Stepwise edits to a nanobody against a DUF4258 protein

The target was a DUF4258 domain-containing protein from Bacillota, possibly a single domain of it: MLFDIDDIRRALQEDNIQWSGHVLTRMQQREIKVKDVIKCVLSGEIIEYYSSDYPFPSCLIAGRCDNDKVLHVVCSLGEGNVWMITAYYPNTNEWLEDFKTRRR

The starting nanobody, numbered sequentially along its chain, was: QVQLQESGGGLVQPGGSLRLSCAASGSTFGISLMGWYRQDPGKGRELVALIATKGSAAYAGSVKGRFTISRDNAKNTVYLEMSSLKPEDTAVYYCNAIRYSISGSQEDFWGQGTQVTVSS

Structure prediction before any mutation:
């Protein structure tokens, strides 16, 4: 087992979180606030793992933000840090209505 | 219960420099992320820079290489050193602070803003 949501939340609590200009640019374009990403991580659940991601394995977290929308956050855990990779609002073209199950 | 007070704004010519400061006071225990946002008239606030308690910083692409965020945890103060200023940097700059717990509670706090104007 790679890691669980508590491992990610622990890193966040210890202030071992890394943001990048790239992820901030995507969030700004998508009108996603830093606080919404944090809320998604603190209250959401891991719905997929990407164990082959480089340089560290990553996961997809689904959680609700303040406007009651479901947010998807991709982050990885490595070298004692949580690395924010991307965030987006999922759509029903790729996800079922629960936003946790992929359409085929 | 947390008050954020910005200072250091003003009028500057293109290519100039300014240093913004934001001091947090009140119930400041547990503040994690601090940052600077800016707002053009008629638009929402856009993120400029973030800094974590341990000094890890991230910048919007439009300011990377020109702006530097830093933090003095003993003074509960965050700074934005702005250099090579351009007319498009003109905005009201807001300080932001976020407090959160592993139990899921989250608060954010905002200053009242300080005007930066870059114009000849």
């Amino acid at each position: 087992m790679l890691f669980d949501i508590d491992d990610i939340r622990r890193a966040l609590q210890e202030d071992n979180i890394q943001w990048s200009g790239h992820v901030l640019t995507r969030m700004q374009q998508r009108e996603i606030k830093v606080k919404d990403v944090i809320k998604c991580v603190l209250s959401g659940e891991i719905i997929e793992y990407y164990s082959s991601d480089y340089p560290f394995p990553s996961c997809l977290i689904a959680g609700r933000c303040d406007n009651d929308k479901v947010l998807h956050v991709v982050c990885s855990l490595g070298e004692g840090n949580v690395w924010m990779i991307t965030a987006y609002y999922p759509n029903t073209n790729e996800w079922l209505e629960d936003f946790k199950t992929r359409r085929r | 219960q947390v008050q954020l007070q910005e200072s250091g704004g003003g009028l500057v010519q293109p290519g100039g420099s300014l240093r913004l400061s934001c001091a947090a006071s009140g119930s400041t225990f547990g503040i994690s992320l601090m940052g600077w946002y800016r707002q053009d008239p008629g638009k929402g606030r856009e993120l400029v820079a973030l800094i974590a308690t341990k000094g890890s910083a991230a910048y919007a692409g439009s300011v990377k290489g020109r702006f530097t965020i830093s933090r003095d945890n003993a003074k509960n103060t965050v700074y934005l050193e702005m250099s090579s200023l351009k007319p498009e940097d003109t905005a009201v700059y807001y300080c932001n602070a976020i407090r959160y717990s592993i139990s899921g509670s989250q608060e954010d706090f905002w200053g009242q803003g300080t005007q930066v104007t870059v114009s000849s």

All structures and changes in binding described here were computed, and none was measured.

The first step made the binder edits A58→V + I98→K. A58 in CDR2 had rested against target W19, S20 and L24, and I98 in CDR3 against target V34 and I38. The pair was strongly disfavored by the calculation, and the starting design was kept. No reliable binding arrangement emerged. Valine may have crowded a snug site, or lysine may have brought charge onto a nonpolar patch.

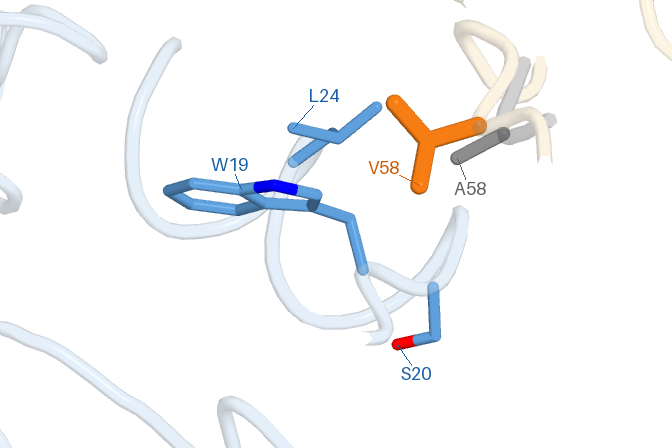
A58→V, laid onto the earlier design's pose beside target W19, S20 and L24, with the old side chain gray, the new one orange and target residues blue. Only one of the repeated predictions is pictured each time, with dashes for its possible hydrogen bonds; some don't hold up in repeat predictions, and the text doesn't count them.

The next step, I98→V + Y100→L, altered the same isoleucine and a CDR3 tyrosine that lay against target L12, I38 and L42 and hydrogen-bonded to the L12 backbone. Predicted affinity was far lower, and both edits were dropped. Again the complex could not be placed with confidence. Two smaller side chains probably covered too little of the hydrophobic surface.

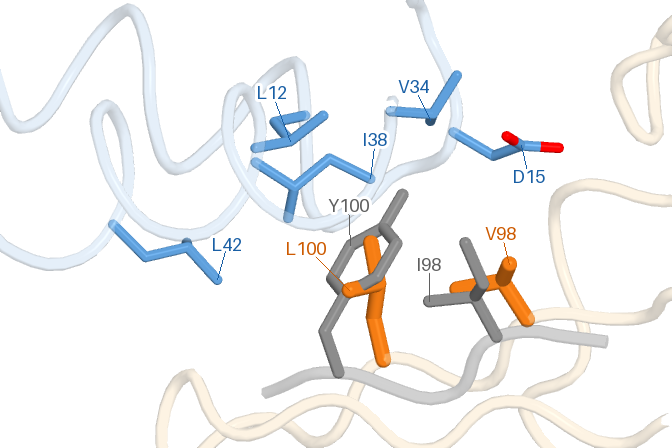
I98→V + Y100→L with target L12, D15, V34, I38 and L42.

I98→L then changed only the isoleucine facing target V34 and I38. It was predicted to be advantageous and gave the best design so far. Leucine leaned against target K35 instead. Binder L33 shifted from target W19 to I38, and binder S56 gained a hydrogen bond to the target I17 backbone, although the binder's backbone bonds from T53 and K54 to target D15 disappeared. Since leucine and isoleucine are equal in size, moving the branch one carbon outward presumably let the surfaces settle together better.

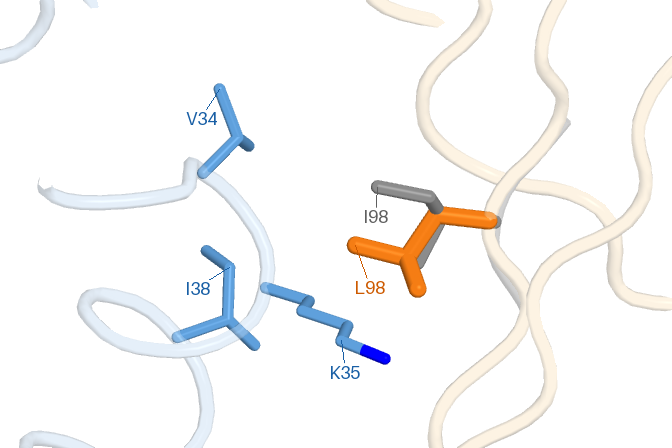
I98→L with target V34, K35 and I38.

With L98 in place, S101→E + Q106→V was tried in CDR3. S101 had only grazed target L42, while Q106 lay along target K35, I38 and K39 and hydrogen-bonded to the K35 backbone. The variant ranked better, and both edits were carried forward. E101 stayed peripheral, near target Q13 and L42, and V106 sat against target K35 and K39 without the hydrogen bond. Binder L33 recovered target W19, and binder Y100 bonded to target D15. The long carbon stems of lysines can suit a small nonpolar neighbor, but neither edit was tested alone.

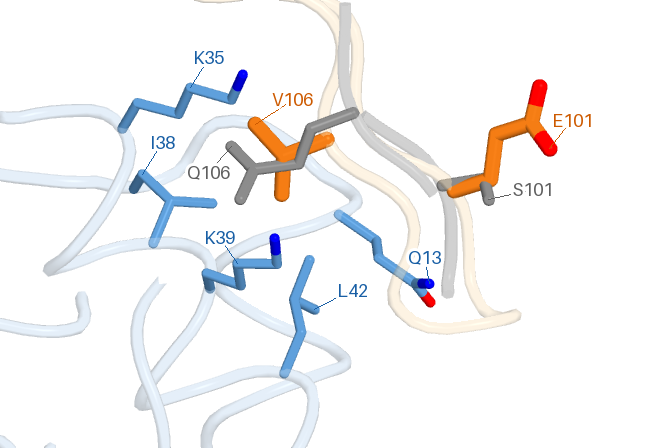
S101→E + Q106→V with target Q13, K35, I38, K39 and L42.

In CDR2, L50→V + A52→Y replaced a leucine that covered target W19 and V34 and an alanine at the fringe of target D15 and I17. This was predicted to be severely damaging and was discarded. Y52 reached target D15, I17 and W19, even hydrogen-bonding to W19, but V50 had no lasting partner and binder L33 left target W19 and I38. The new contacts apparently could not replace the lost hydrophobic ones.

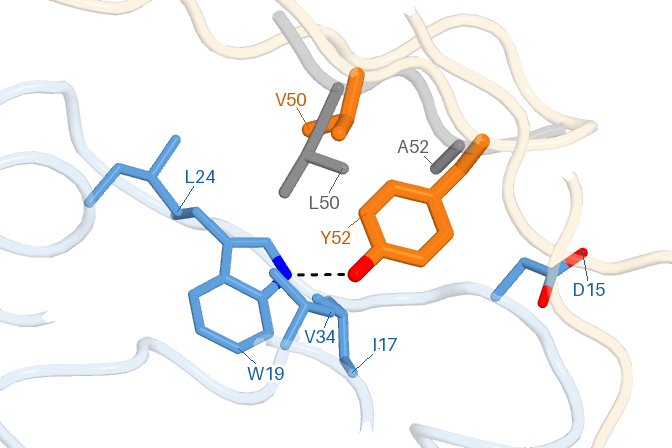
L50→V + A52→Y with target D15, I17, W19, L24 and V34.

L50→Y + L98→P exchanged the leucine over target W19 and V34 and the one beside target K35. The result ranked worse than the best design so far and was set aside. Y50 kept only target V34, P98 met target K35 and I38, and binder T53 and Y100 lost their hydrogen bonds to target D15. Tyrosine may have fitted poorly beside the tryptophan, or proline may have constrained the base of CDR3.

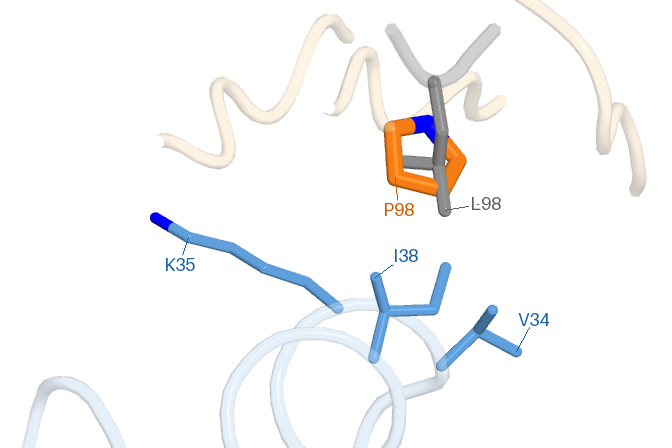
L98→P with target V34, K35 and I38.

A52→I + E101→D involved marginal contacts, A52 with target D15 and I17 and E101 with target Q13 and L42. Predicted affinity was essentially unchanged, so neither edit was adopted. I52 pressed against target I17 and D101 remained at the edge, while binder L33 lost target I38 and binder L50 lost target V34. Packing may simply have been traded between sites.

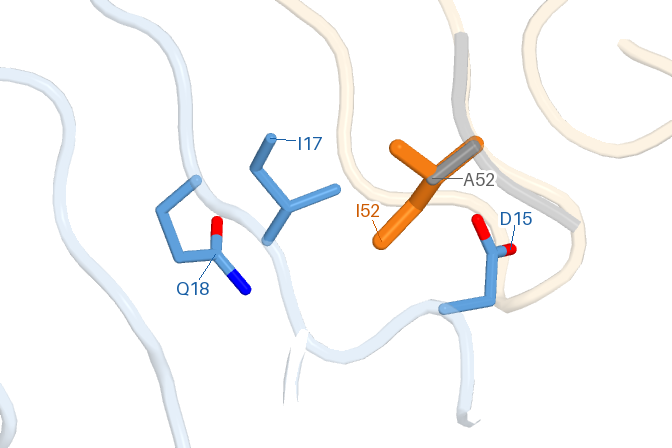
A52→I with target D15, I17 and Q18.

S32→V + I102→V came next. S32 in CDR1 had skimmed target D15, and I102 in CDR3 was only loosely against target Q13 in this model. The calculation disfavored the pair, which was not kept. V32 contacted target D15, V102 had no consistent contact, and binder Y100 lost its bond to D15. A nonpolar group beside a carboxylate can displace water without replacing its hydrogen bonds, although the shortening at 102 could also have contributed.

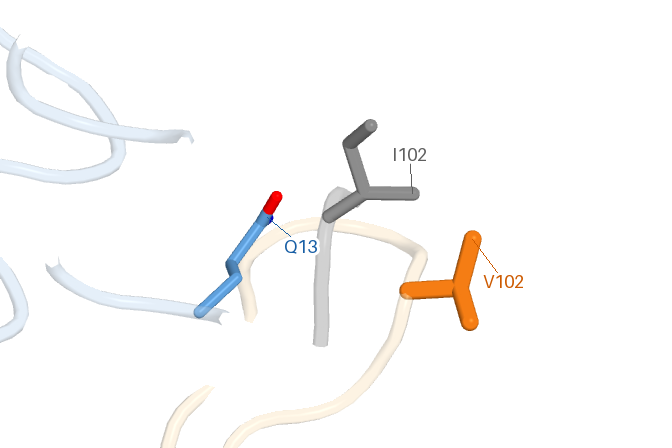
I102→V with target Q13.

S32→F + D108→I changed the serine near target D15 again, along with a CDR3 aspartate that formed a salt bridge with target K35. Predicted affinity was lower, and the edits were rejected. F32 lay against target D15, and I108 still touched target K35 but could not pair with its charge. Both charged target residues thus faced nonpolar replacements, and either mismatch could explain the loss.

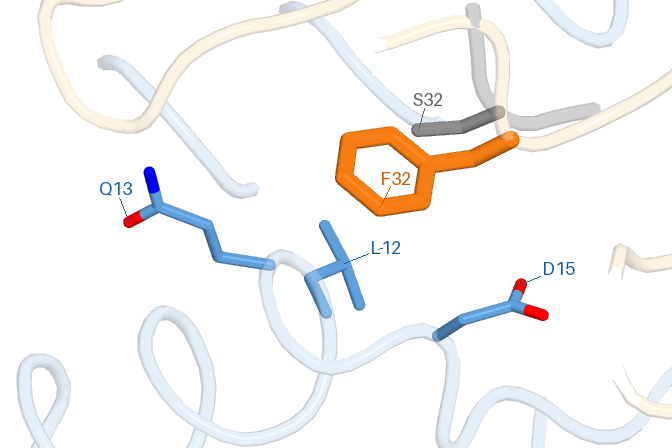
S32→F with target L12, Q13 and D15.

S32→Q alone lengthened the side chain bordering target D15. It was predicted to be tolerated without benefit, and serine stayed. Glutamine hydrogen-bonded to the backbone of target Q13 and the binder's K54 backbone bonded to target D15, while binder Y100 lost its bond to D15. These exchanges may have roughly cancelled.

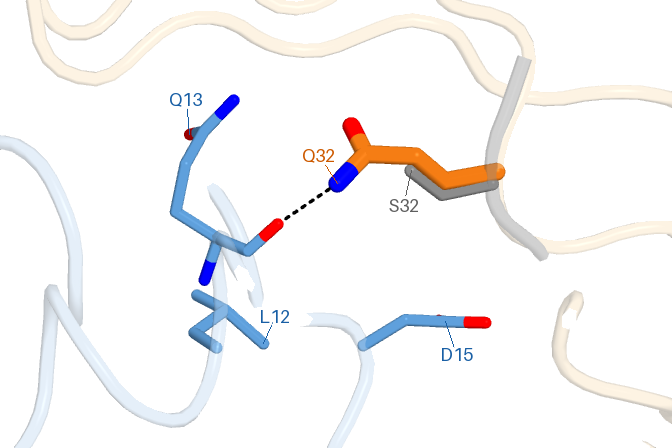
S32→Q with target L12, Q13 and D15.

S32→A removed the hydroxyl from the same serine beside target D15. The variant ranked about level with the best design so far and did not replace it. Alanine made equally faint contact and nothing else moved, suggesting that the hydroxyl contributed little.

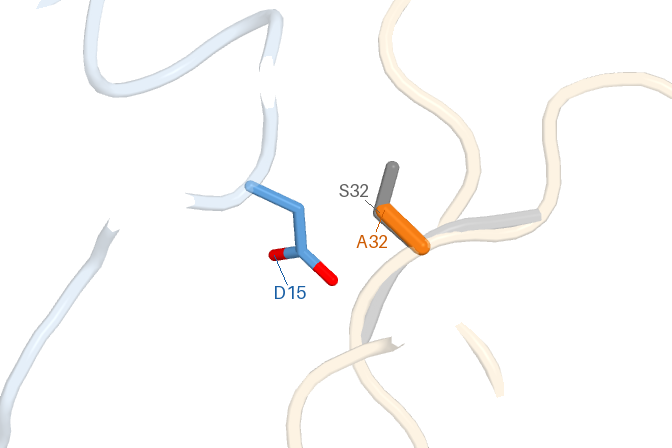
S32→A with target D15.

S32→N put a short amide where serine had brushed target D15. The calculation showed no real preference, and serine was again retained. Asparagine hydrogen-bonded to target D15, but the backbone of binder T53 stopped doing so. One neutral donor seemed merely to substitute for another.

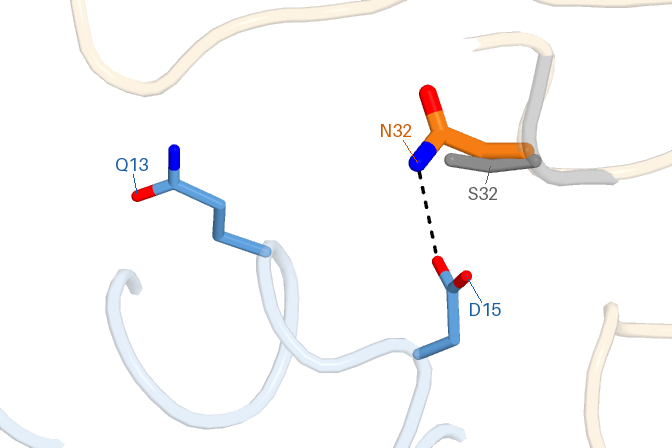
S32→N with target Q13 and D15.

Y100→A + G104→R returned to CDR3, where Y100 covered target L12, I38 and L42 and bonded to D15, and G104 lay just within reach of target K39 and L42. The variant ranked far worse and was abandoned. A100 scarcely reached target I38 and L42. R104 contacted target L42 and bonded to its backbone, but came close to the like charge of target R9. Loss of the ring was a likely cause, consistent with the earlier leucine variant, though repulsion may have added to it.

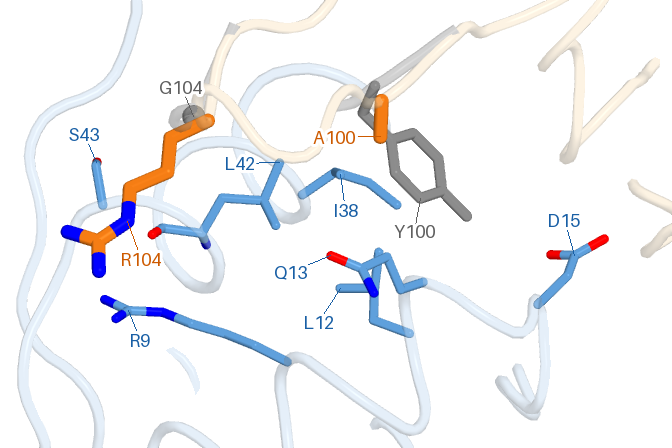
Y100→A + G104→R with target R9, L12, Q13, D15, I38, L42 and S43.

K54→N + I102→Q replaced a CDR2 lysine that hydrogen-bonded to target N16 and the E14 backbone, and the isoleucine loosely adjoining target Q13. Predicted affinity stayed about the same, and the pair was not taken up. N54 only skirted target D15, N16, I17 and N81, and Q102 found no stable partner. The contacts did not explain why these losses cost so little.

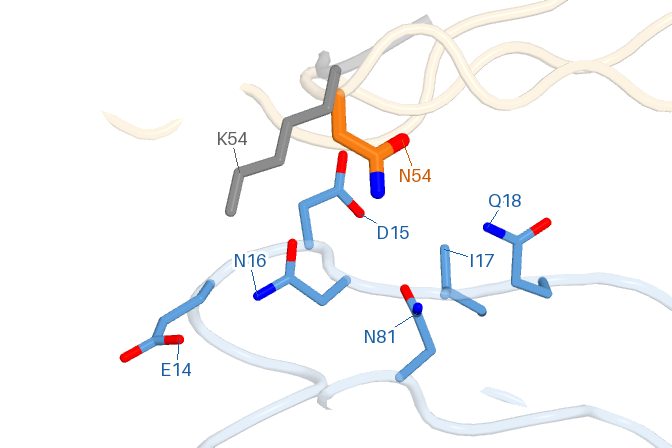
K54→N with target E14, D15, N16, I17, Q18 and N81.

S32→R + T53→R changed two neighbors of target D15, the serine that hardly touched it and a CDR2 threonine that hydrogen-bonded to it through both side chain and backbone. The calculation favored this pair, which became the best design so far. Both arginines formed salt bridges with target D15, and R32 also lay along target Q13 and bonded to its backbone. Binder L98 gained target I38, while binder L33 lost target W19 and binder Y100 its bond to D15. Positive charge probably supplied what neutral donors at 32 had not, although the arginines' separate shares were unknown.

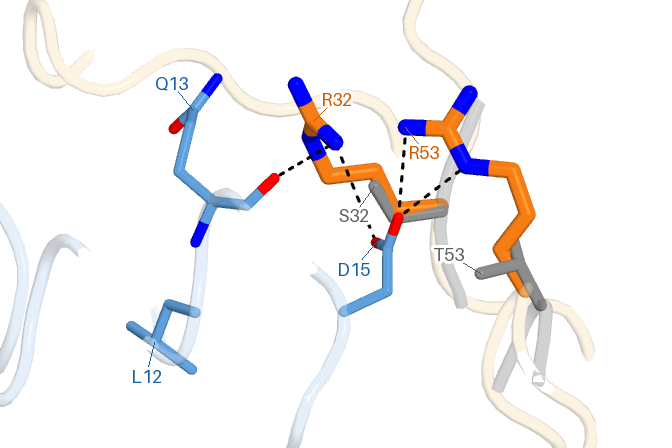
S32→R + T53→R with target L12, Q13 and D15.

On that background, K54→R replaced the lysine that touched target D15 and bonded to target N16 and the E14 backbone. The edit was predicted to be neutral, and lysine was kept. Arginine reproduced the same contacts, so its larger charged group apparently added nothing.

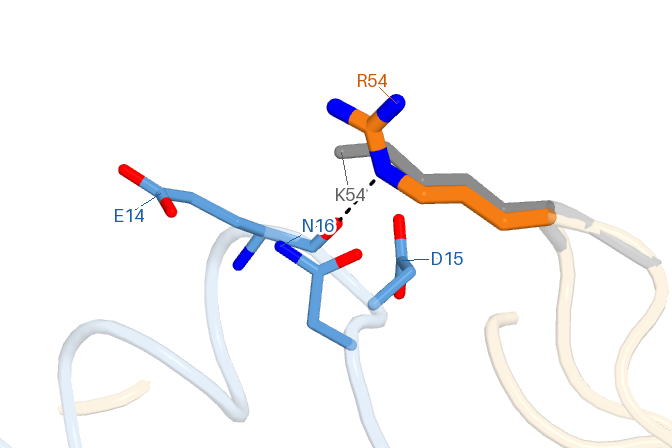
K54→R with target E14, D15 and N16.

R53→K + L98→F altered an arginine paired with target D15 and the leucine against target K35 and I38. The variant ranked about the same and was not carried forward. K53 touched target D15 without a salt bridge, F98 met target V34 and K35, and binder L33 regained target W19. R32 may have satisfied the aspartate sufficiently, or new packing may have offset the lost bridge.

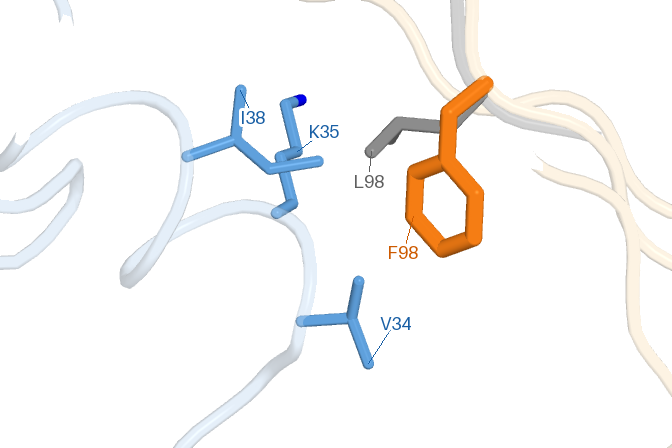
L98→F with target V34, K35 and I38.

The best design overall carried S32→R + T53→R + I98→L + S101→E + Q106→V. Its interface was modelled with confidence, and its predicted affinity was far higher than that of the start: QVQLQESGGGLVQPGGSLRLSCAASGSTFGIRLMGWYRQDPGKGRELVALIARKGSAAYAGSVKGRFTISRDNAKNTVYLEMSSLKPEDTAVYYCNALRYEISGSVEDFWGQGTQVTVSS

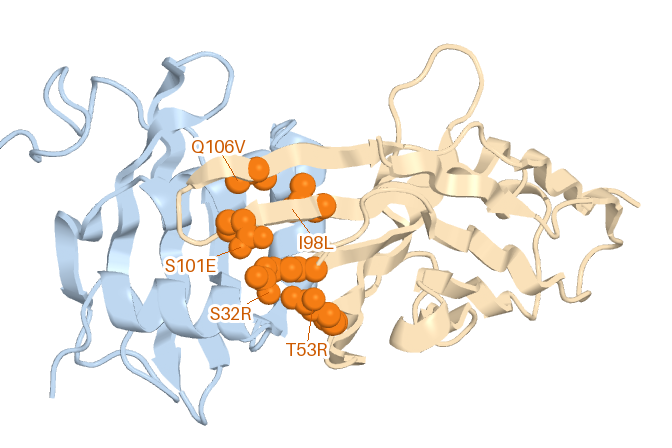
The final complex, with the target pale blue, the binder pale orange and side chains that differ from the start as orange spheres.

Taken together, the predictions favored a binder that covered the target's hydrophobic surface and complemented the charges around it. On the binder, that meant the large ring of Y100 over target L12, I38 and L42, leucine at 50 over target W19 and V34, and leucine at 98 against target K35 and I38, with L33 and V106 extending the nonpolar cover. Arginines at 32 and 53 suited target D15, and aspartate at 108 suited target K35. Binder positions 54 and 102 appeared more forgiving.

The predictions disfavored variants that shrank binder Y100, replaced L50, put lysine, valine or proline at 98, enlarged A58, set valine or phenylalanine at 32 beside target D15, removed the charge at 108, or brought arginine near target R9. Each of these was tested alongside another edit, so they marked risks rather than isolated causes. An added hydrogen bond by itself did not reliably raise predicted affinity.